Client: The target is an ANTAR domain-containing protein from Propionibacteriales.

Target sequence: MQADQEENDTVDTSLARELATAARSMADQPDLQATLDTICAEAVAAVGADACGMFLRRKGAVQAAALSTPELQAAEQAQIEADEGPCLDTLRLTRTVHVRDLRDERRWPRWSPRMVGLGWLSVLSVPLVERDRTSGTLNLVARAPGGFAEEAVEAAHLFAEHAALALASARAERSLGEAVGARHVIGVAQGILMERYGLDVERSFDALRRHSQQSNTKLRSIADHVIRHRRLPGDDAVG

Starting minibinder: MKISKEEKEKLEEIFEYLFDRIPRKDYVKVFRIIFRILLIFYKRFKKKGGSSSDNGKFFRKLKRLYRKMVRRYLRSQ

Predicted starting complex, target first:
Amino acid sequence: MQADQEENDTVDTSLARELATAARSMADQPDLQATLDTICAEAVAAVGADACGMFLRRKGAVQAAALSTPELQAAEQAQIEADEGPCLDTLRLTRTVHVRDLRDERRWPRWSPRMVGLGWLSVLSVPLVERDRTSGTLNLVARAPGGFAEEAVEAAHLFAEHAALALASARAERSLGEAVGARHVIGVAQGILMERYGLDVERSFDALRRHSQQSNTKLRSIADHVIRHRRLPGDDAVG
Amino acid sequence: MKISKEEKEKLEEIFEYLFDRIPRKDYVKVFRIIFRILLIFYKRFKKKGGSSSDNGKFFRKLKRLYRKMVRRYLRSQ
């Protein structure tokens, strides 16, 4: 079957080119916002949804982090005002919520009619799960009822897992930035101690560590004191 | 080109072996590359309409491996 082999070879060649392009794009890592925006846009295209919204839990509130269309702002507002909806249920239960037809939905008696009025009839809400928490939801909506077959649900989970990875990565980078910042502060304090007390690098660190241990105070706090006062705690310069 | 069943199983073993060896700082970059690859396969799988093709079967296995490894990474964070 020569036609099958030629088609297969053509697909393999095009696939190899696409894979090479994907590999080269590692240097172009967008920030978190750009990543979430891209995930929403690609989820709409891949799943066959009419819109996608991603909502994150922040300080006890749920906020839109990415919307594929501003039309979803009204849907967000309806959920906030009603204090109910599939996004909130997905967050609370860490469970995918699938609505085939909002006109038949009775779980959210205030929210569902508003969505129907806005022209949305099917909904798929998938949790963004990090470690031991649900940080948000990926929400897909369609104008037609029955817009999400099993294949679409599986694709939505893949996108939700990628979004969760992006969120976890951003949180880890912030934590690393805080640790690097502390190392810089400690380094500055060491420099002051080296100059004031004639200590080498290792001895200046030991002095900070000893005072931290003796006072049950964080190492960074001792370093901050040294930077501010240009001396170790308890070494009061009479002057 | 088609990948044999044994080659697909070895690929999964190689992925797990490499993830045990890759520095943690590089895990997210590798996951992003794999996700882009999965998206390329998904688009082709959807167009063919066949979950029974050899590429469709490989895509489902690669997707399952990706989800397993990402969940393992997220659980460790």

Consultant: All structures and outcomes here are computed predictions, untested by experiment.

Client: The first trial is K46R. Binder Lys46, in helix 2, hydrogen-bonds to the backbone of target Ala46. Does predicted binding rise?

Consultant: Yes, it rises, and this becomes the baseline. Arg46 rests against target Ala46 and hydrogen-bonds to the backbone there and at Ala45. Arginine's broader set of donors probably suits these carbonyls.

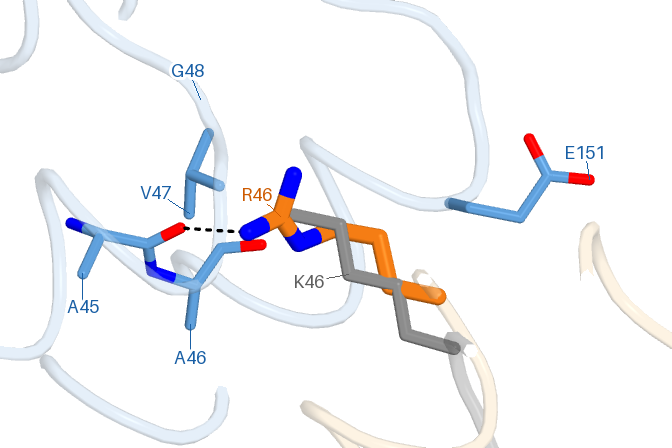
K46R near target Ala45 and Ala46, with the old side chain gray, the new one orange and target residues blue. Dashes in these pictures mark polar contacts in a single prediction; the description keeps to bonds found in a majority of the models.

Client: Now K2H, F31M and L38Y. Binder Lys2, in a loop, touches target Asn8; in helix 2, Phe31 meets target Leu165 and Leu38 meets target Leu158. Which way does affinity shift?

Consultant: Downward in the prediction, so the baseline stays. His2 only grazes target Val11, while Met31 and Tyr38 keep the same partners. Binder Arg46 and Leu74 lose hydrogen bonds to the target's backbone, which may contribute, but no single mutation can be blamed.

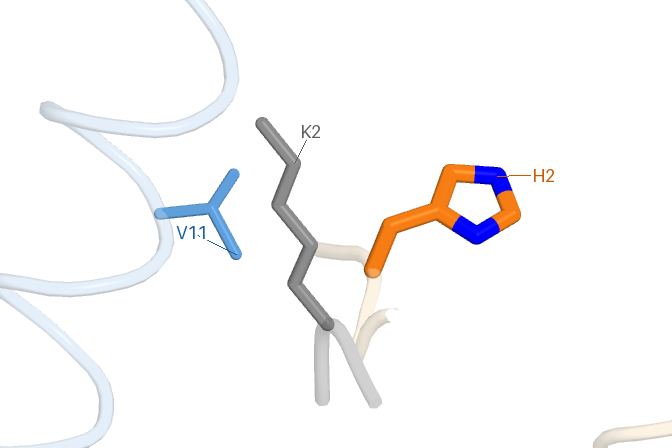
K2H near target Val11, with the old binder overlaid on the new pose.

Client: Binder Val28 touches target Ser169, Arg36 brushes target Ala22, and Arg67, in helix 3, contacts target Leu158 and salt-bridges Glu161. Does binding survive V28I, R36M and R67H intact?

Consultant: No, it is predicted to weaken, and we drop them. Ile28 adds target Leu165, Met36 lies against target Ala22 and Met26, and His67 hydrogen-bonds to target Glu161. The binder also shifts, again losing those backbone hydrogen bonds, which may outweigh the new packing.

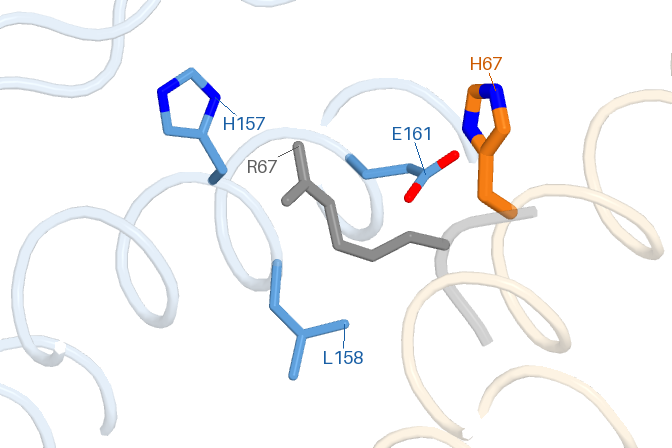
R67H beside target His157, Leu158 and Glu161.

Client: How do I33V, R67N and Q77S change affinity? Binder Ile33 sits against target Met26, Arg67 pairs with target Glu161, and the terminal Gln77 skims target Arg131.

Consultant: They probably lower it sharply, so they are discarded. The model cannot place the binder reliably, leaving no contacts to explain which mutation matters.

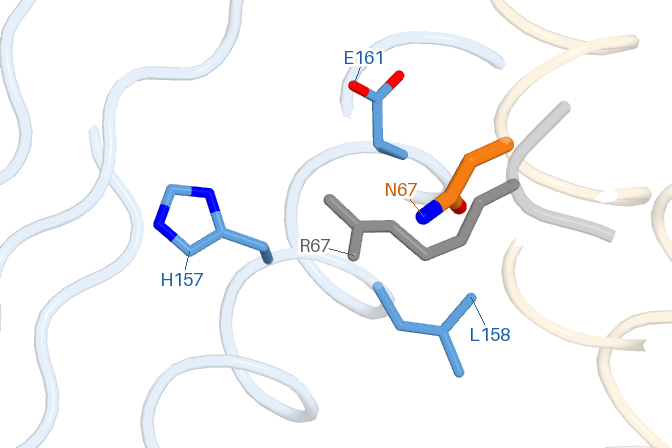
R67N with target His157, Leu158 and Glu161.

Client: Binder Tyr42 contacts target Ala46 and Ala155; in helix 3, Val70 touches target Glu161 and Tyr73 touches target Leu165. With Y42F, V70T and Y73W, would the complex be more or less stable?

Consultant: About equally stable, as modelled, so the baseline stands. Phe42 adds target Phe159, Trp73 adds target Ala168, and Thr70 scarcely reaches target Glu161. The hydroxyl at binder position 42 seems dispensable, though gains and losses could be cancelling.

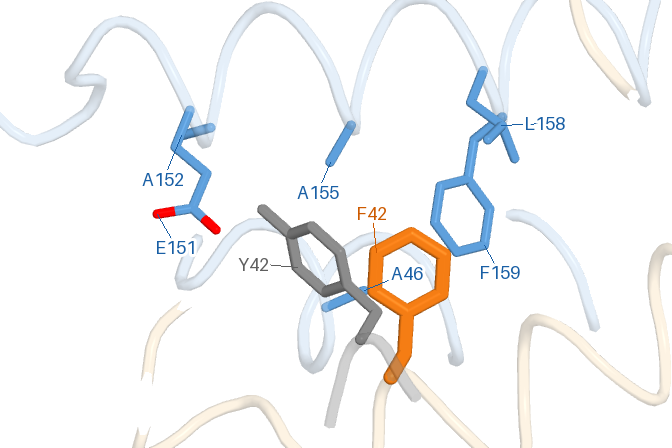
Y42F among target Ala46, Ala155 and Phe159.

Client: Real talk, are F35N and Y66S bad news for binding? Binder Phe35 nestles against target Leu158, Phe159 and His162, while Tyr66 contacts that Leu158 and hydrogen-bonds to that His162.

Consultant: Yes, predicted binding suffers badly, and neither is kept. No trustworthy pose emerges. Swapping both rings for small polar groups plausibly strips the cover from a hydrophobic patch, though their separate effects are unknown.

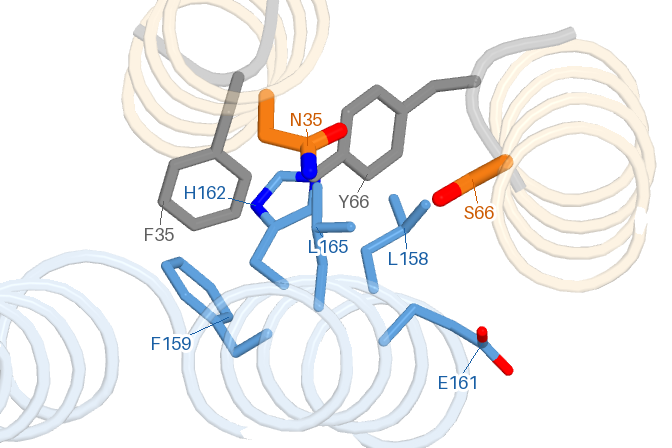
F35N and Y66S near target Leu158, Phe159 and His162.

Client: In helix 2, binder Phe41 leans on target Leu15 and Arg44 hydrogen-bonds to target Ser14. Does binding rise after F41M and R44Y?

Consultant: No, it is predicted to fall steeply, so the baseline holds. Neither new residue keeps a consistent hold on the target, and binder Leu74 loses its backbone hydrogen bond to target Arg131. Losing the ring against target Leu15 may matter, but that change isn't isolated.

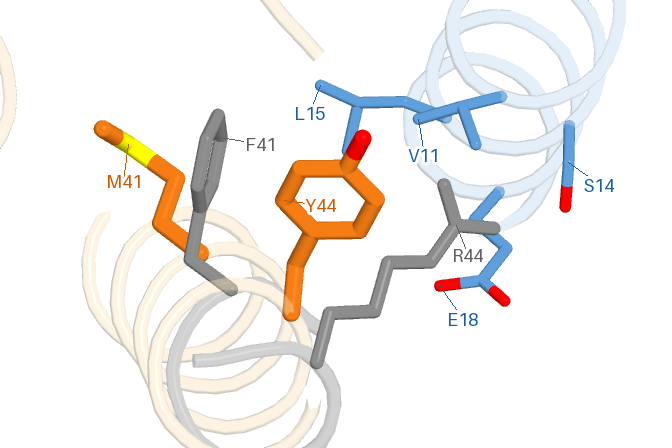
F41M and R44Y near target Ser14, Leu15 and Glu18.

Client: Predict the direction for G56F and K63R, both in helix 3. Binder Gly56 has no lasting target contact; Lys63 salt-bridges target Glu154 and touches Leu158.

Consultant: Upward; affinity likely rises, and both join the baseline. Phe56 lies across target Glu150, Glu151 and Glu154. Arg63 bridges target Glu154 and Glu161 while contacting His157 and Leu158. Added surface and wider charge pairing could both help on this acidic helix.

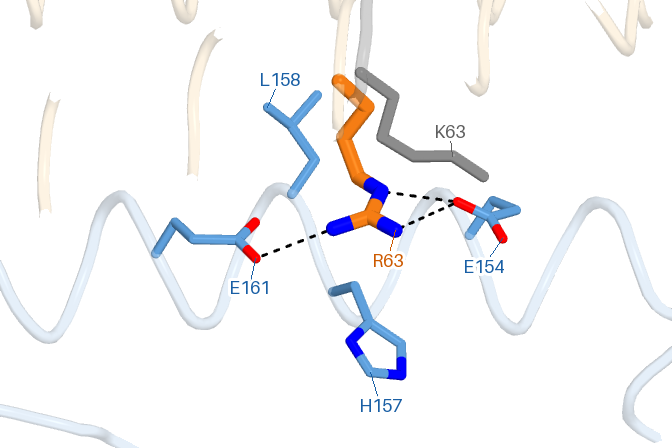
K63R with target Glu154, His157, Leu158 and Glu161, the old binder overlaid on the new pose.

Client: Binder Ile40, in helix 2, touches target Glu18 and Leu19. Does binding survive I40L intact?

Consultant: Yes, intact by the prediction, but without a gain we keep Ile40. Leu40 retains target Glu18 and lets go of Leu19, suggesting that this contact contributes little.

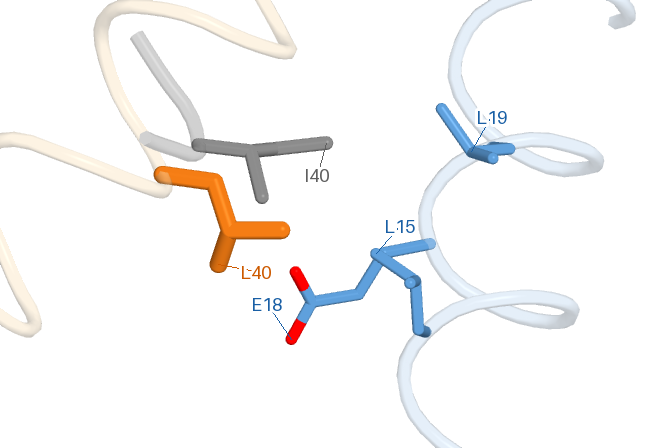
I40L beside target Leu15, Glu18 and Leu19.

Client: Binder Arg32, in the same helix, reaches target Met26, Gln29 and His162. How does R32S change affinity?

Consultant: It probably leaves it unchanged, and the baseline stays. Ser32 touches only target Met26, so the long side chain's other contacts appear expendable.

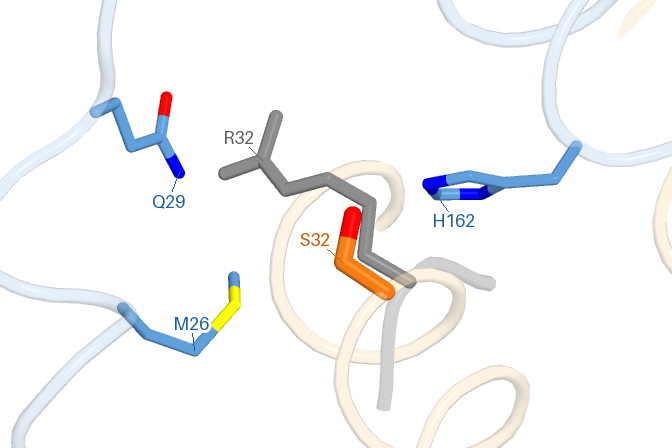
R32S near target Met26, Gln29 and His162.

Client: In this baseline, binder Arg67 simply rests against target Glu161. Would R67S make the complex more or less stable?

Consultant: About equally stable in the model, so it isn't adopted. Ser67 still touches target Glu161. Binder Arg63 already pairs with that glutamate, which may make a charge at 67 redundant.

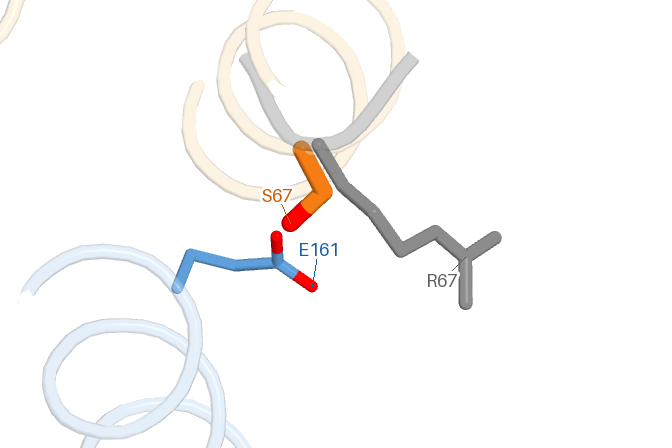
R67S next to target Glu161.

Client: Binder Leu39 meets target Phe159, and Arg44 now contacts target Leu15 and salt-bridges Glu18. Honestly, are L39T and R44V bad news?

Consultant: No, the predicted news is neutral, and the baseline is unchanged. Thr39 only brushes target Ala46, Leu158 and Phe159, while Val44 touches target Val11. Neither original residue looks essential, although new contacts from binder Lys43, Phe59 and Tyr66 may compensate.

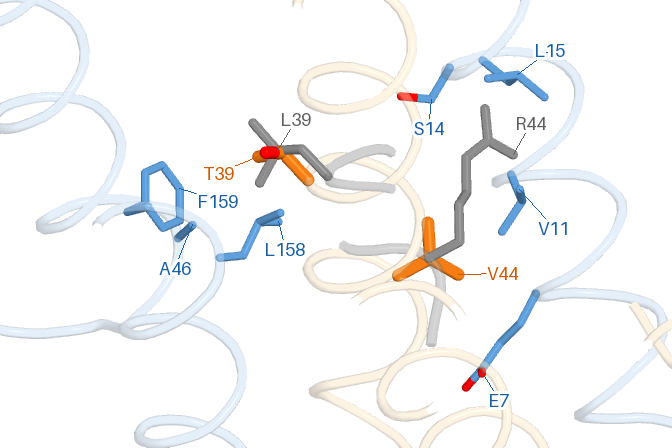
L39T and R44V with target Val11, Leu15, Ala46 and Phe159.

Client: Does binding rise after Y42H, R44Q and R63Q? Binder Tyr42 contacts target Ala46, Glu151 and Ala155; Arg44 pairs with target Glu18, and Arg63 with target Glu154 and Glu161.

Consultant: No, it falls heavily in the prediction, and they are rejected. His42 hydrogen-bonds to the backbone of target Ala46, but Gln44 disengages and Gln63 hardly reaches target Glu154 and Leu158. Binder Phe56 and Phe59 also slip off target Glu154. Since valine was tolerated at 44, losing Arg63 is a likelier cause, though His42 may contribute.

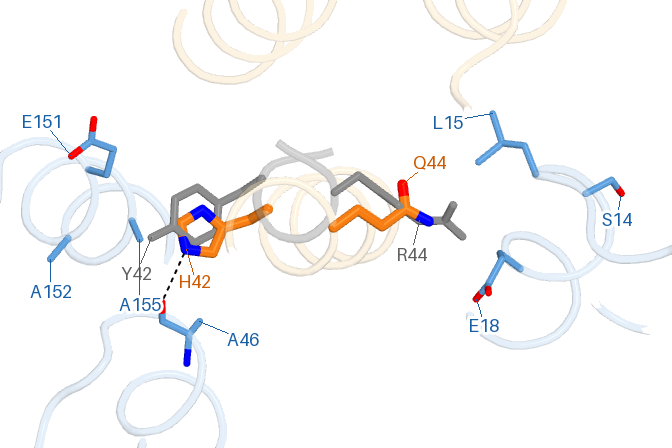
Y42H and R44Q near target Leu15, Glu18, Ala46 and Ala155.

Client: Binder Arg75, late in helix 3, salt-bridges target Asp132. Which way does R75E move affinity?

Consultant: Neither way; affinity is likely unchanged, and Arg75 stays. Glu75 loses the bridge and just grazes target Arg131. A pair at the interface's edge may be worth little when water can satisfy both charges.

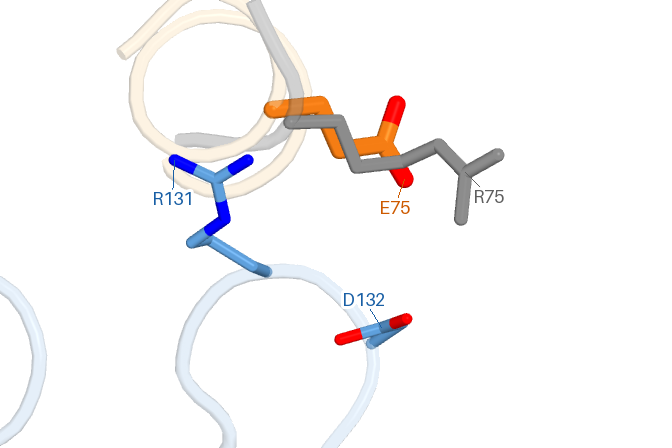
R75E near target Arg131 and Asp132.

Client: Binder Ile14, in helix 1, has no regular target contact, Ile40 touches target Glu18 and Leu19, and Arg67 touches target Glu161. Does binding survive I14K, I40L and R67A intact?

Consultant: Yes, and it is predicted to improve, so all are kept. Lys14 salt-bridges target Asp12, Leu40 comes away from the target, and Ala67 still touches target Glu161. Binder Leu18 now meets target Leu15 and Ala16, and binder Lys29 meets target Ala23. Because I40L and R67S were each neutral, Lys14 drawing in helix 1 is a plausible explanation, but it was never tried alone.

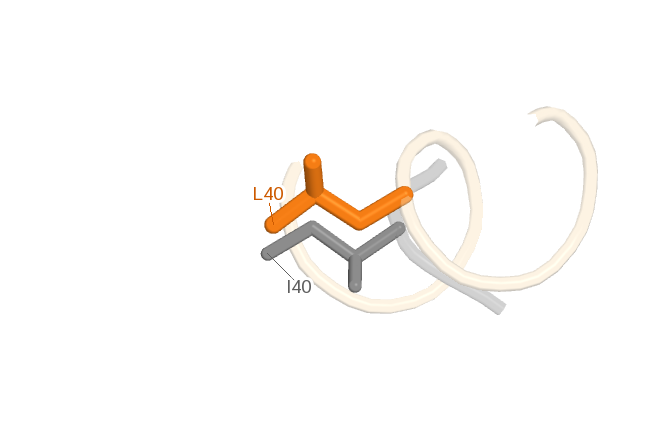
I40L, with the old binder overlaid on the new pose and no target residue close enough to draw.

Client: Which design is best overall?

Consultant: The one carrying I14K, I40L, K46R, G56F, K63R and R67A. It is predicted to bind far better than the start, with a confidently modelled interface.

Final sequence: MKISKEEKEKLEEKFEYLFDRIPRKDYVKVFRIIFRILLLFYKRFRKKGGSSSDNFKFFRKLRRLYAKMVRRYLRSQ

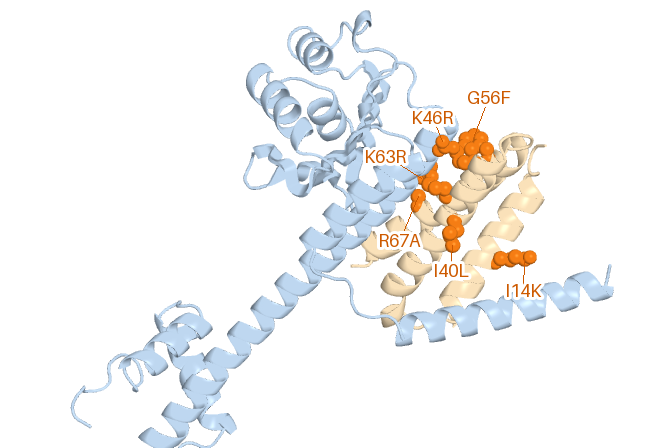
The whole final complex, with the target pale blue, the binder pale orange and side chains that differ from the start as orange spheres.

Client: What does this target want from a binder?

Consultant: The predictions favor large hydrophobic side chains over target Leu158, Phe159, His162 and Leu165, supplied by binder Phe31, Phe35, Leu38 and Tyr66. Along the target's acidic stretch from Glu150 to Glu161, they favor phenylalanine at binder position 56 together with arginine at 63. Binder position 46 prefers arginine to lysine against the backbone of target Ala46, the only gain traced to a single mutation. Lysine at binder position 14, facing target Asp12, looks useful, and tyrosine or phenylalanine fits at 42.

Binder positions 32, 40, 67 and 75 each accept a substitution with little predicted effect, as do 39 and 44 together. The predictions argue against making binder Phe35 and Tyr66 small and polar, and against replacing Phe41 or neutralizing Arg63, though each of those warnings comes from combined mutations.